# Interface substitutions in a minibinder against fibronectin binding protein A

The starting design is an 88-residue minibinder that lays two helices across a surface made mostly of loops on its target, fibronectin binding protein A from Bacillota. All structures and binding effects described here are computed predictions; none has been measured.

Target sequence: MILVGKNNKQNDYLTNKLARNQELWFHVKDLPGSHVVIQSTEPDETSIQEAAMIAAYYSKARLSGSVPVDATLVKNVKKPNGSKPGYVIYDNQTTYFTTPDEDTVLKLREA

Starting design: NEEEEEEAEEILRELVRRAWAVGRRFRRLRRRARRAGFSEEFFDRLNLIKGNYYEDVEEAFDRRDAELFERVTAEFLRRLAEAVRDEQ

A model of the two together, with the target as the first chain:
């Protein structure tokens, strides 16, 4: 139920084609990184924390503590005119701070 | 070896911290520009400049290369300054 784009094409497809407007979208603040979406309109707090951790894990801040991850509804995420695939701007975010854990991420992928 | 890998990862963590500081500067610039009533063309230009920066800085992260990071960041800041001058 948590989807991750692993490159610019996948990020573009996930955010601009697959995800629904009322679904929650995650991205690390101020760094390049994966787009992450929870495919649910009513995600619980556990799913939110897991998605934030996943976004931090698939970023250059993976080894940092207390990584800021922005979350917002997909409807608030837009591709600027003329931008490359995968680049977006967004607003109305809530920022979560997470320290990614590889073992936890790998267990979520198997589930 | 293990010590060299740890040093490289410490460099990456430092570059990430610096990139977050650059991000804070960018957000302050954007906020001030909005309050000053800068044109939508200006904000479109900022979006493209930032997108290019993200692409360029990723190589510096991958290489743990502080000199490359400084060059890419200096170019980013220079392009931001050009955009502001052109709007004023």
């Amino acid at each position: 139920m948590i989807l991750v784009g692993k490159n610019n094409k996948q990020n573009d497809y996930l955010t601009n084609k697959l995800a629904r407007n009322q679904e929650l979208w995650f991205h690390v603040k101020d760094l390049p990184g994966s787009h992450v979406v929870i495919q649910s309109t009513e995600p619980d707090e556990t799913s939110i924390q897991e998605a934030a951790m996943i976004a931090a894990y698939y970023s250059k801040a993976r080894l940092s503590g207390s990584v800021p991850v922005d979350a917002t509804l997909v409807k608030n995420v837009k591709k600027p005119n003329g931008s490359k695939p995968g680049y977006v701007i967004y607003d109305n975010q809530t920022t979560y701070f997470t320290t990614p854990d590889e073992d936890t991420v790998l267990k979520l992928r198997e589930a | 070896n293990e010590e060299e890998e740890e040093e490289a990862e410490e460099i990456l963590r430092e570059l990430v911290r610096r990139a977050w500081a650059v991000g804070r500067r960018f957000r302050r610039l954007r906020r001030r520009a909005r309050r000053a009533g800068f044109s939508e063309e200006f904000f479109d230009r900022l979006n493209l400049i930032k997108g290019n920066y993200y692409e360029d800085v990723e190589e510096a992260f991958d290489r743990r290369d502080a000199e490359l990071f400084e060059r890419v960041t200096a170019e980013f800041l220079r392009r931001l300054a050009e955009a502001v001058r052109d709007e004023q």

On binder helix 1, Val16 and Trp20 rest against target Leu31 and Ala61, and Arg27 forms a salt bridge with target Asp30. On helix 2, Tyr54 and Phe61 cover target Leu31 and Pro32, while Glu55 and Asp62 pair with target Lys84 and Lys60, respectively. Every substitution below is in the binder, and each design is built from and compared with the best so far, the incumbent.

## The surface around target Leu31 and Pro32

The first design changes lysine 50 to tyrosine and valine 57 to alanine, and is predicted to improve binding. Tyr50 lies against target Tyr87, as the lysine did, while the smaller Ala57 gives up contact with target Pro32. A ring may suit Tyr87 better, but the two effects cannot be separated. Both substitutions are carried forward.

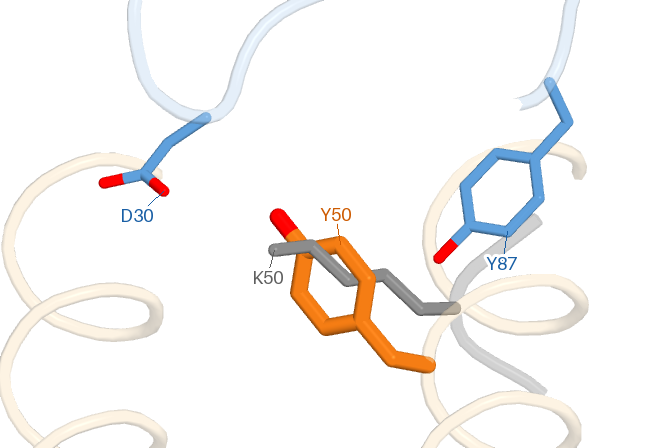
Lysine 50 to tyrosine near target Asp30 and Tyr87, with the old side chain in gray, the new one in orange and target residues in blue. These views use one predicted model apiece and draw its polar contacts as dashes; the text goes by what most predictions agree on, which may be fewer bonds.

With tyrosine 50 to arginine and tyrosine 54 to methionine, computed binding goes up. Arg50 stays against target Tyr87 and adds a salt bridge to Asp30, a plausible source of the gain. Met54 touches target Asp30 and Leu31, giving up the tyrosine's contacts with Pro32 and Tyr87 and its hydrogen bond to the Leu31 backbone. This design becomes the incumbent.

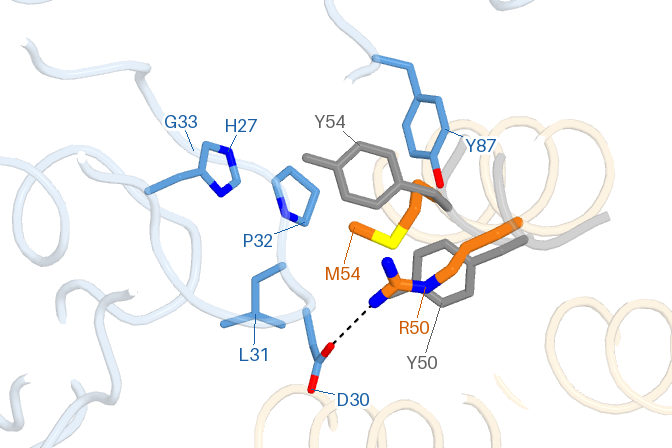
Tyrosine 50 to arginine and tyrosine 54 to methionine, beside target Asp30, Leu31, Pro32 and Tyr87.

Changing valine 16 to tryptophan and phenylalanine 61 to valine is predicted to impair binding severely. Both original residues touch target Leu31 and Lys60, but the variant cannot be placed reliably on the target. Crowding at one position and a gap at the other are possible causes. The incumbent stands.

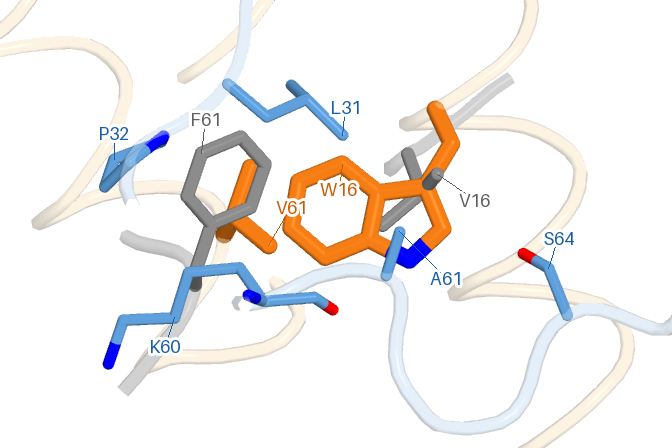
Valine 16 to tryptophan and phenylalanine 61 to valine, with target Leu31, Pro32, Lys60 and Ala61.

Arginine 24 to leucine with glutamate 58 to aspartate leaves computed binding about level, and neither is kept. Position 24 only grazes target Asp30 in either form. The shorter Asp58 still touches target Pro32 and pairs with Lys60, which may be why little changes.

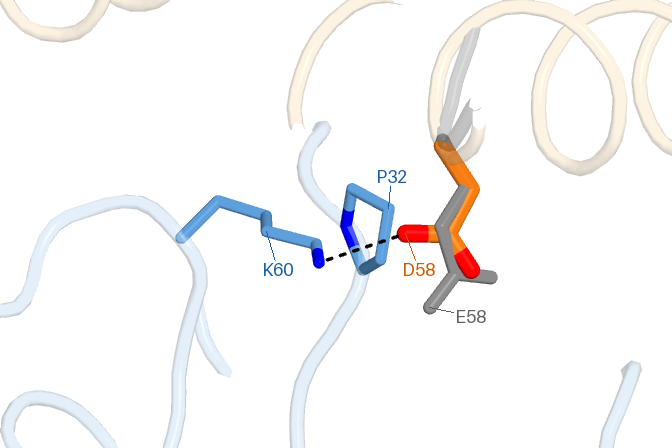
Glutamate 58 to aspartate, next to target Pro32 and Lys60.

A design with tryptophan 20 to asparagine and leucine 48 to glutamine is expected to be a much weaker binder and is set aside. Trp20 spans target Asp30, Leu31, Ala61, Val67 and Pro68 and hydrogen-bonds to the Lys29 backbone, whereas the small, polar Asn20 scarcely reaches this surface. That loss probably dominates, although Gln48 also lacks the leucine's contacts with target Gly82 and Ser83.

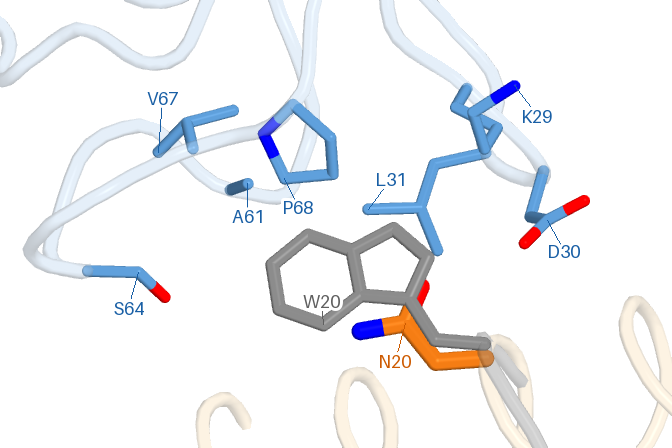
Tryptophan 20 to asparagine, among target Lys29, Leu31, Ala61, Val67 and Pro68.

Pairing glutamate 58 to aspartate with arginine 64 to lysine has no clear effect on predicted binding, so the incumbent remains. Asp58 again preserves the salt bridge to target Lys60. Position 64, in a binder loop, makes no lasting contact with either side chain.

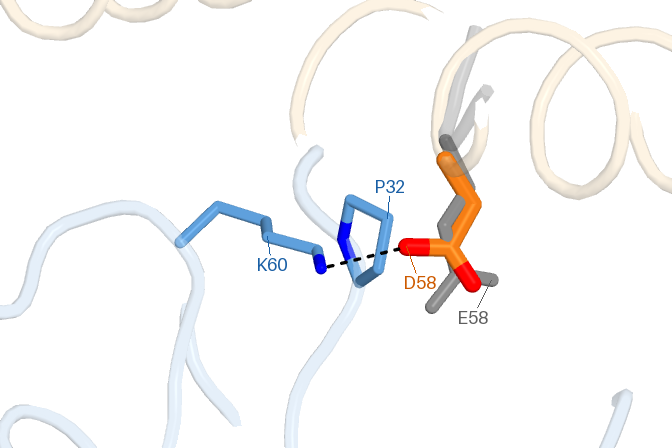
Glutamate 58 to aspartate, shown with target Pro32 and Lys60.

## The loops bearing target Tyr87 and Lys60

When leucine 48 to histidine is combined with glycine 51 to isoleucine, computed binding stays about the same. Ile51 reaches from helix 2 to target Pro80, Tyr87, Val88 and Ile89, where glycine offered almost nothing. However, His48 loses the packing on target Gly82 and Ser83, and binder Arg50 leaves Tyr87. Gains and losses may cancel, and the pair is not retained.

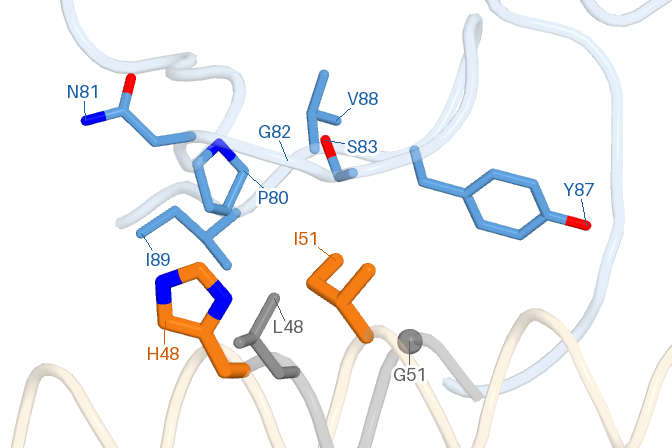
Leucine 48 to histidine and glycine 51 to isoleucine, along target Pro80 to Ser83 and Tyr87 to Ile89.

Substituting arginine 50 to methionine and glutamate 58 to methionine is predicted to impair binding. The methionines keep contact with target Tyr87 and Pro32, respectively, but cannot form the salt bridges to Asp30 and Lys60. This suggests that at least one of those charge pairs matters, and both remain in the incumbent.

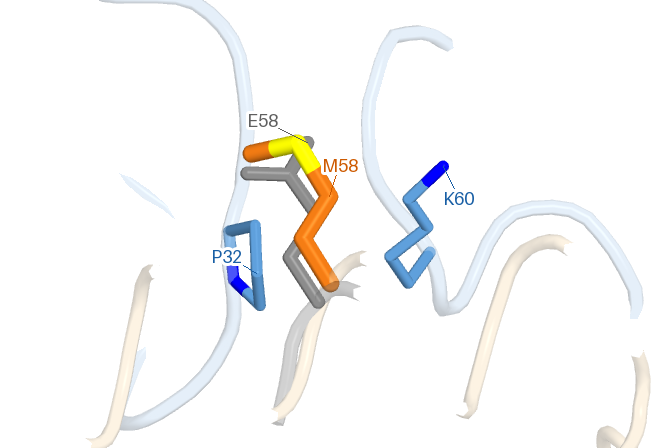
Glutamate 58 to methionine, facing target Pro32 and Lys60.

With valine 16 to tryptophan and leucine 48 to asparagine, computed binding goes down sharply and the design is dropped. Trp16 gains a hydrogen bond to the target Lys60 backbone and reaches Leu63 and Ser64, but leaves Leu31. Binder Glu9 and Arg13 both lose target Leu63, as though the large ring displaces helix 1. Asn48 merely brushes the loop that the leucine rested on.

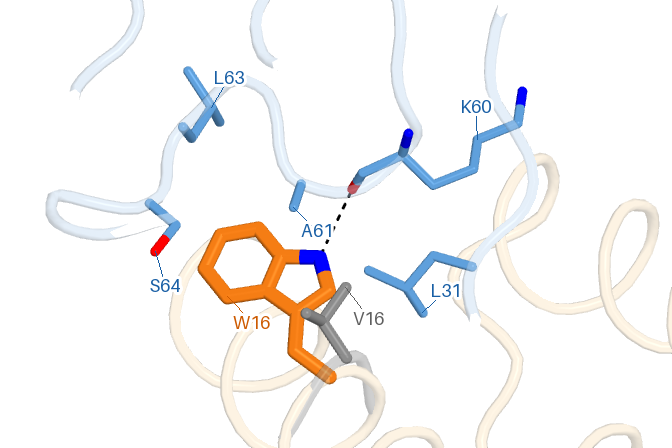
Valine 16 to tryptophan, among target Leu31, Lys60, Ala61, Leu63 and Ser64.

## Helix 1, from target Leu63 to Asp30

Glutamate 9 to alanine plus arginine 27 to leucine is predicted to bind about as well as the incumbent and is not adopted. Ala9 largely withdraws from target Leu63. Leu27 loses the salt bridge to target Asp30, but also removes a positive charge from beside Lys29, which may compensate.

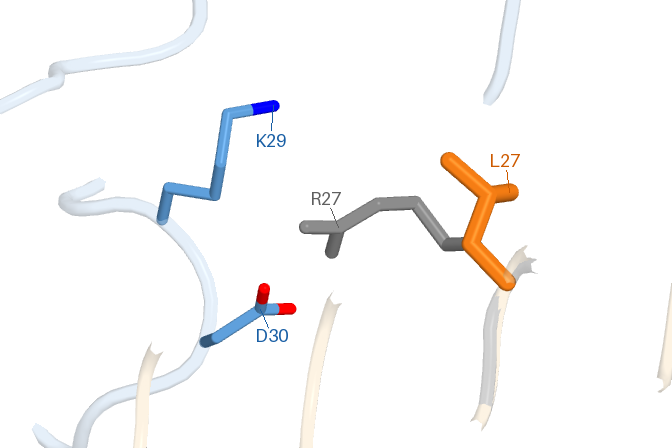
Arginine 27 to leucine, near target Lys29 and Asp30.

The design carrying glutamate 9 to aspartate and alanine 19 to glycine is expected to be a stronger binder and becomes the incumbent. Local contacts do not explain this: Asp9 still touches target Leu63, and position 19 still only skims Asp30 and Leu31. Elsewhere, binder Asn52 gains a hydrogen bond to target Lys84 and binder Met54 reaches Pro32, perhaps reflecting a small shift in seating.

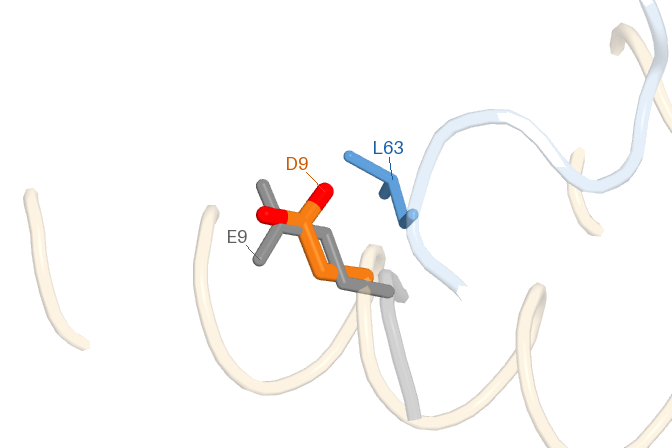
Glutamate 9 to aspartate, beside target Leu63.

Arginine 13 to tryptophan and valine 16 to methionine together are predicted to impair binding greatly, and are discarded. Trp13 contacts target Ser64 in place of Leu63. Met16 keeps the valine's partners, yet binder Trp20 loses target Val67 and binder Met54 loses Asp30. Added bulk on helix 1 may disturb the neighboring fit.

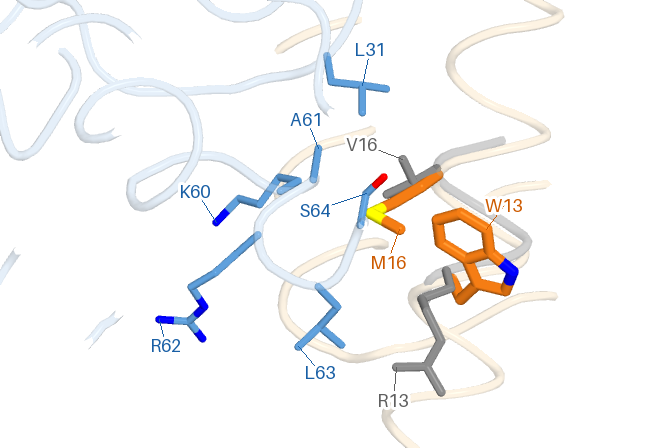
Arginine 13 to tryptophan and valine 16 to methionine, with target Leu31 and Lys60 to Ser64.

After glycine 19 to histidine and arginine 50 to alanine, computed binding goes down steeply, leaving the incumbent in place. No dependable bound arrangement emerges. Alanine cannot reproduce the arginine's salt bridge to target Asp30, and histidine may crowd Asp30 and Leu31, so either could be responsible.

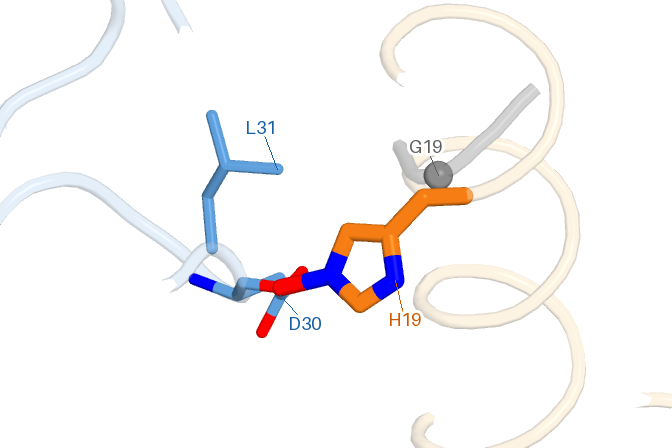
Glycine 19 to histidine, near target Asp30 and Leu31.

## The charged rim and outer contacts

A design combining arginine 27 to isoleucine and glutamate 58 to tyrosine is expected to be a far weaker binder and is not kept. Ile27 loses the pairing with target Asp30, while Tyr58 touches target Pro32 and Lys60 without a salt bridge. Since leucine was tolerated at position 27, the change at 58 is the likelier cause.

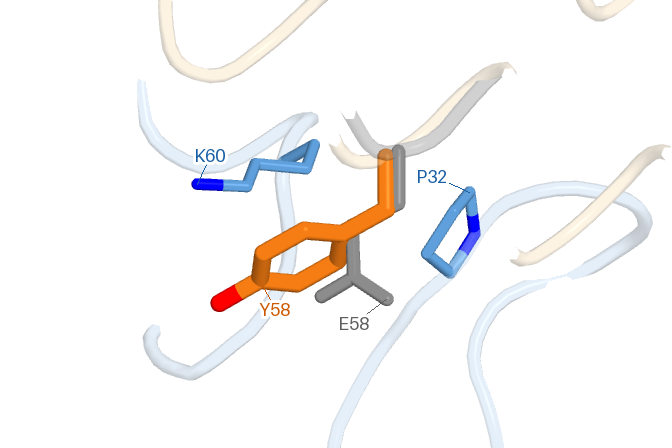
Glutamate 58 to tyrosine, beside target Pro32 and Lys60.

Arginine 24 to histidine with glutamate 55 to aspartate makes little difference to computed binding, and the incumbent holds. His24 remains at the fringe of target Asp30. Asp55 gives up packing against target Lys84 but keeps the salt bridge, suggesting that the shorter acid suffices.

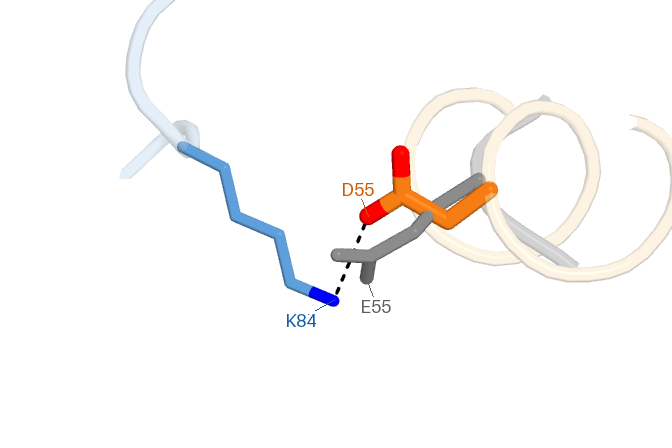
Glutamate 55 to aspartate, next to target Lys84.

Introducing aspartate 9 to tyrosine and arginine 50 to proline is predicted to impair binding heavily, and neither is retained. The original residues contact target Leu63, Asp30 and Tyr87, but the variant's placement is uncertain. Proline removes the charge facing Asp30 and, lacking a backbone amide hydrogen, probably disrupts helix 2. The tyrosine may also contribute.

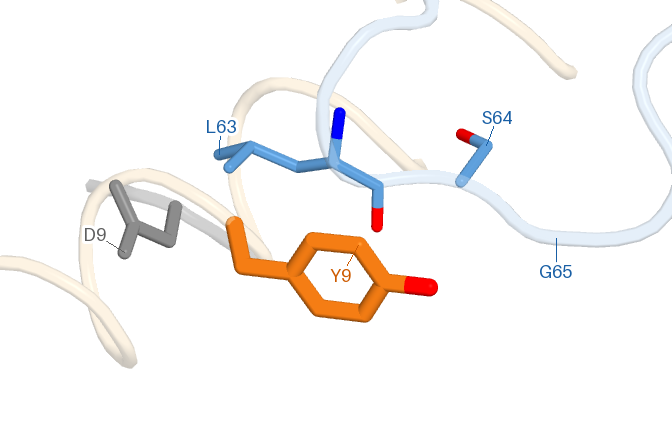
Aspartate 9 to tyrosine, with the variant laid onto the earlier design's pose near target Leu63, Ser64 and Gly65.

For asparagine 47 to phenylalanine with aspartate 62 to tryptophan, computed binding goes down by a wide margin, so the incumbent stays. Phe47 keeps target Ile89 and gains a backbone hydrogen bond with Tyr87, but loses Pro80. Trp62 abandons the salt bridge to target Lys60, and binder Asn52 loses its bond to Lys84. The new rings apparently do not repay these losses.

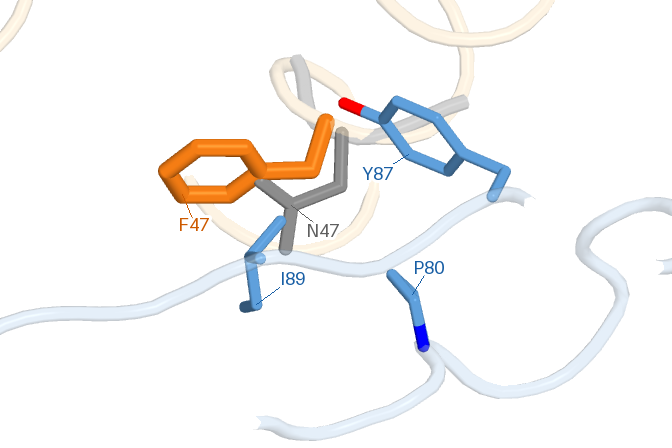
Asparagine 47 to phenylalanine, among target Pro80, Tyr87 and Ile89.

Changing arginine 13 to leucine and asparagine 52 to alanine leaves predicted binding essentially unchanged, and the pair is not adopted. Leu13 keeps target Leu63 and adds Ser64. Ala52 cannot hydrogen-bond to target Lys84, so that bond seems either minor or offset by the leucine.

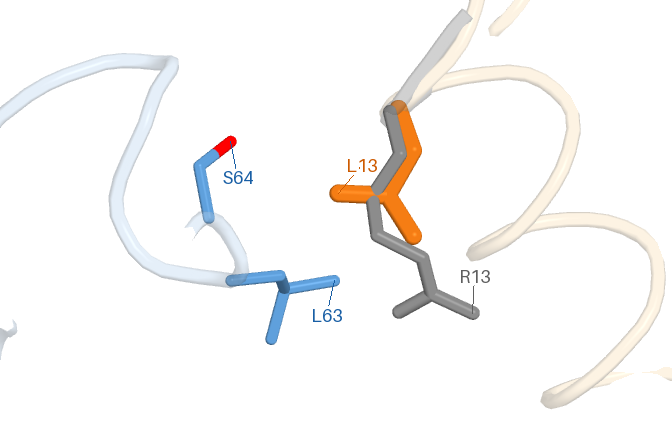
Arginine 13 to leucine, beside target Leu63 and Ser64.

With arginine 13 to tyrosine and arginine 64 to asparagine, the design is expected to be a weaker binder and is set aside. Tyr13 leaves target Leu63 and hardly reaches Ser64, while Asn64 loses only a glancing contact with Leu63. As with tryptophan, a ring at position 13 may fit poorly, although neither is tested alone.

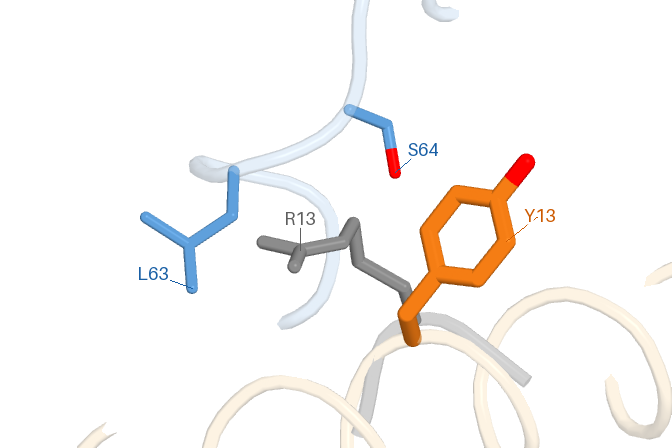
Arginine 13 to tyrosine, near target Leu63 and Ser64.

## The interface as a whole

The best design carries glutamate 9 to aspartate, alanine 19 to glycine, lysine 50 to arginine, tyrosine 54 to methionine and valine 57 to alanine. It is expected to be a much stronger binder than the starting design, and its interface is predicted with confidence.

Best design: NEEEEEEADEILRELVRRGWAVGRRFRRLRRRARRAGFSEEFFDRLNLIRGNYMEDAEEAFDRRDAELFERVTAEFLRRLAEAVRDEQ

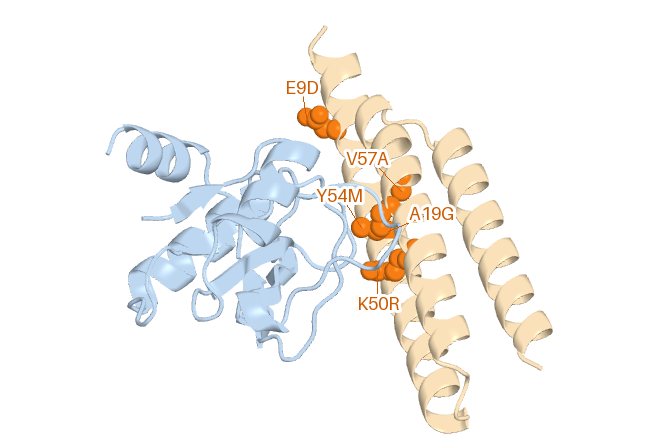
The whole final complex, with the target in pale blue, the binder in pale orange and side chains that differ from the start as orange spheres.

Because substitutions come in pairs, preferences at single positions are inferences. The predictions favor a hydrophobic center over target Leu31, Pro32 and Ala61, built from a compact valine at binder position 16, a broad tryptophan at 20, methionine at 54 and phenylalanine at 61, with glycine nearby at 19. Around it they favor complementary charges: arginine at 50 for target Asp30, acids at 58 and 62 for target Lys60, and an acid at 55 for target Lys84. Either glutamate or aspartate serves at 55 and 58. At 13, arginine or leucine maintains contact with target Leu63, and position 24 appears permissive.

The predictions disfavor added bulk at 16 or 19, aromatic rings at 13, small replacements for Trp20 or Phe61, proline at 50, and exchanging the charges at 50, 58 or 62 for hydrophobic side chains.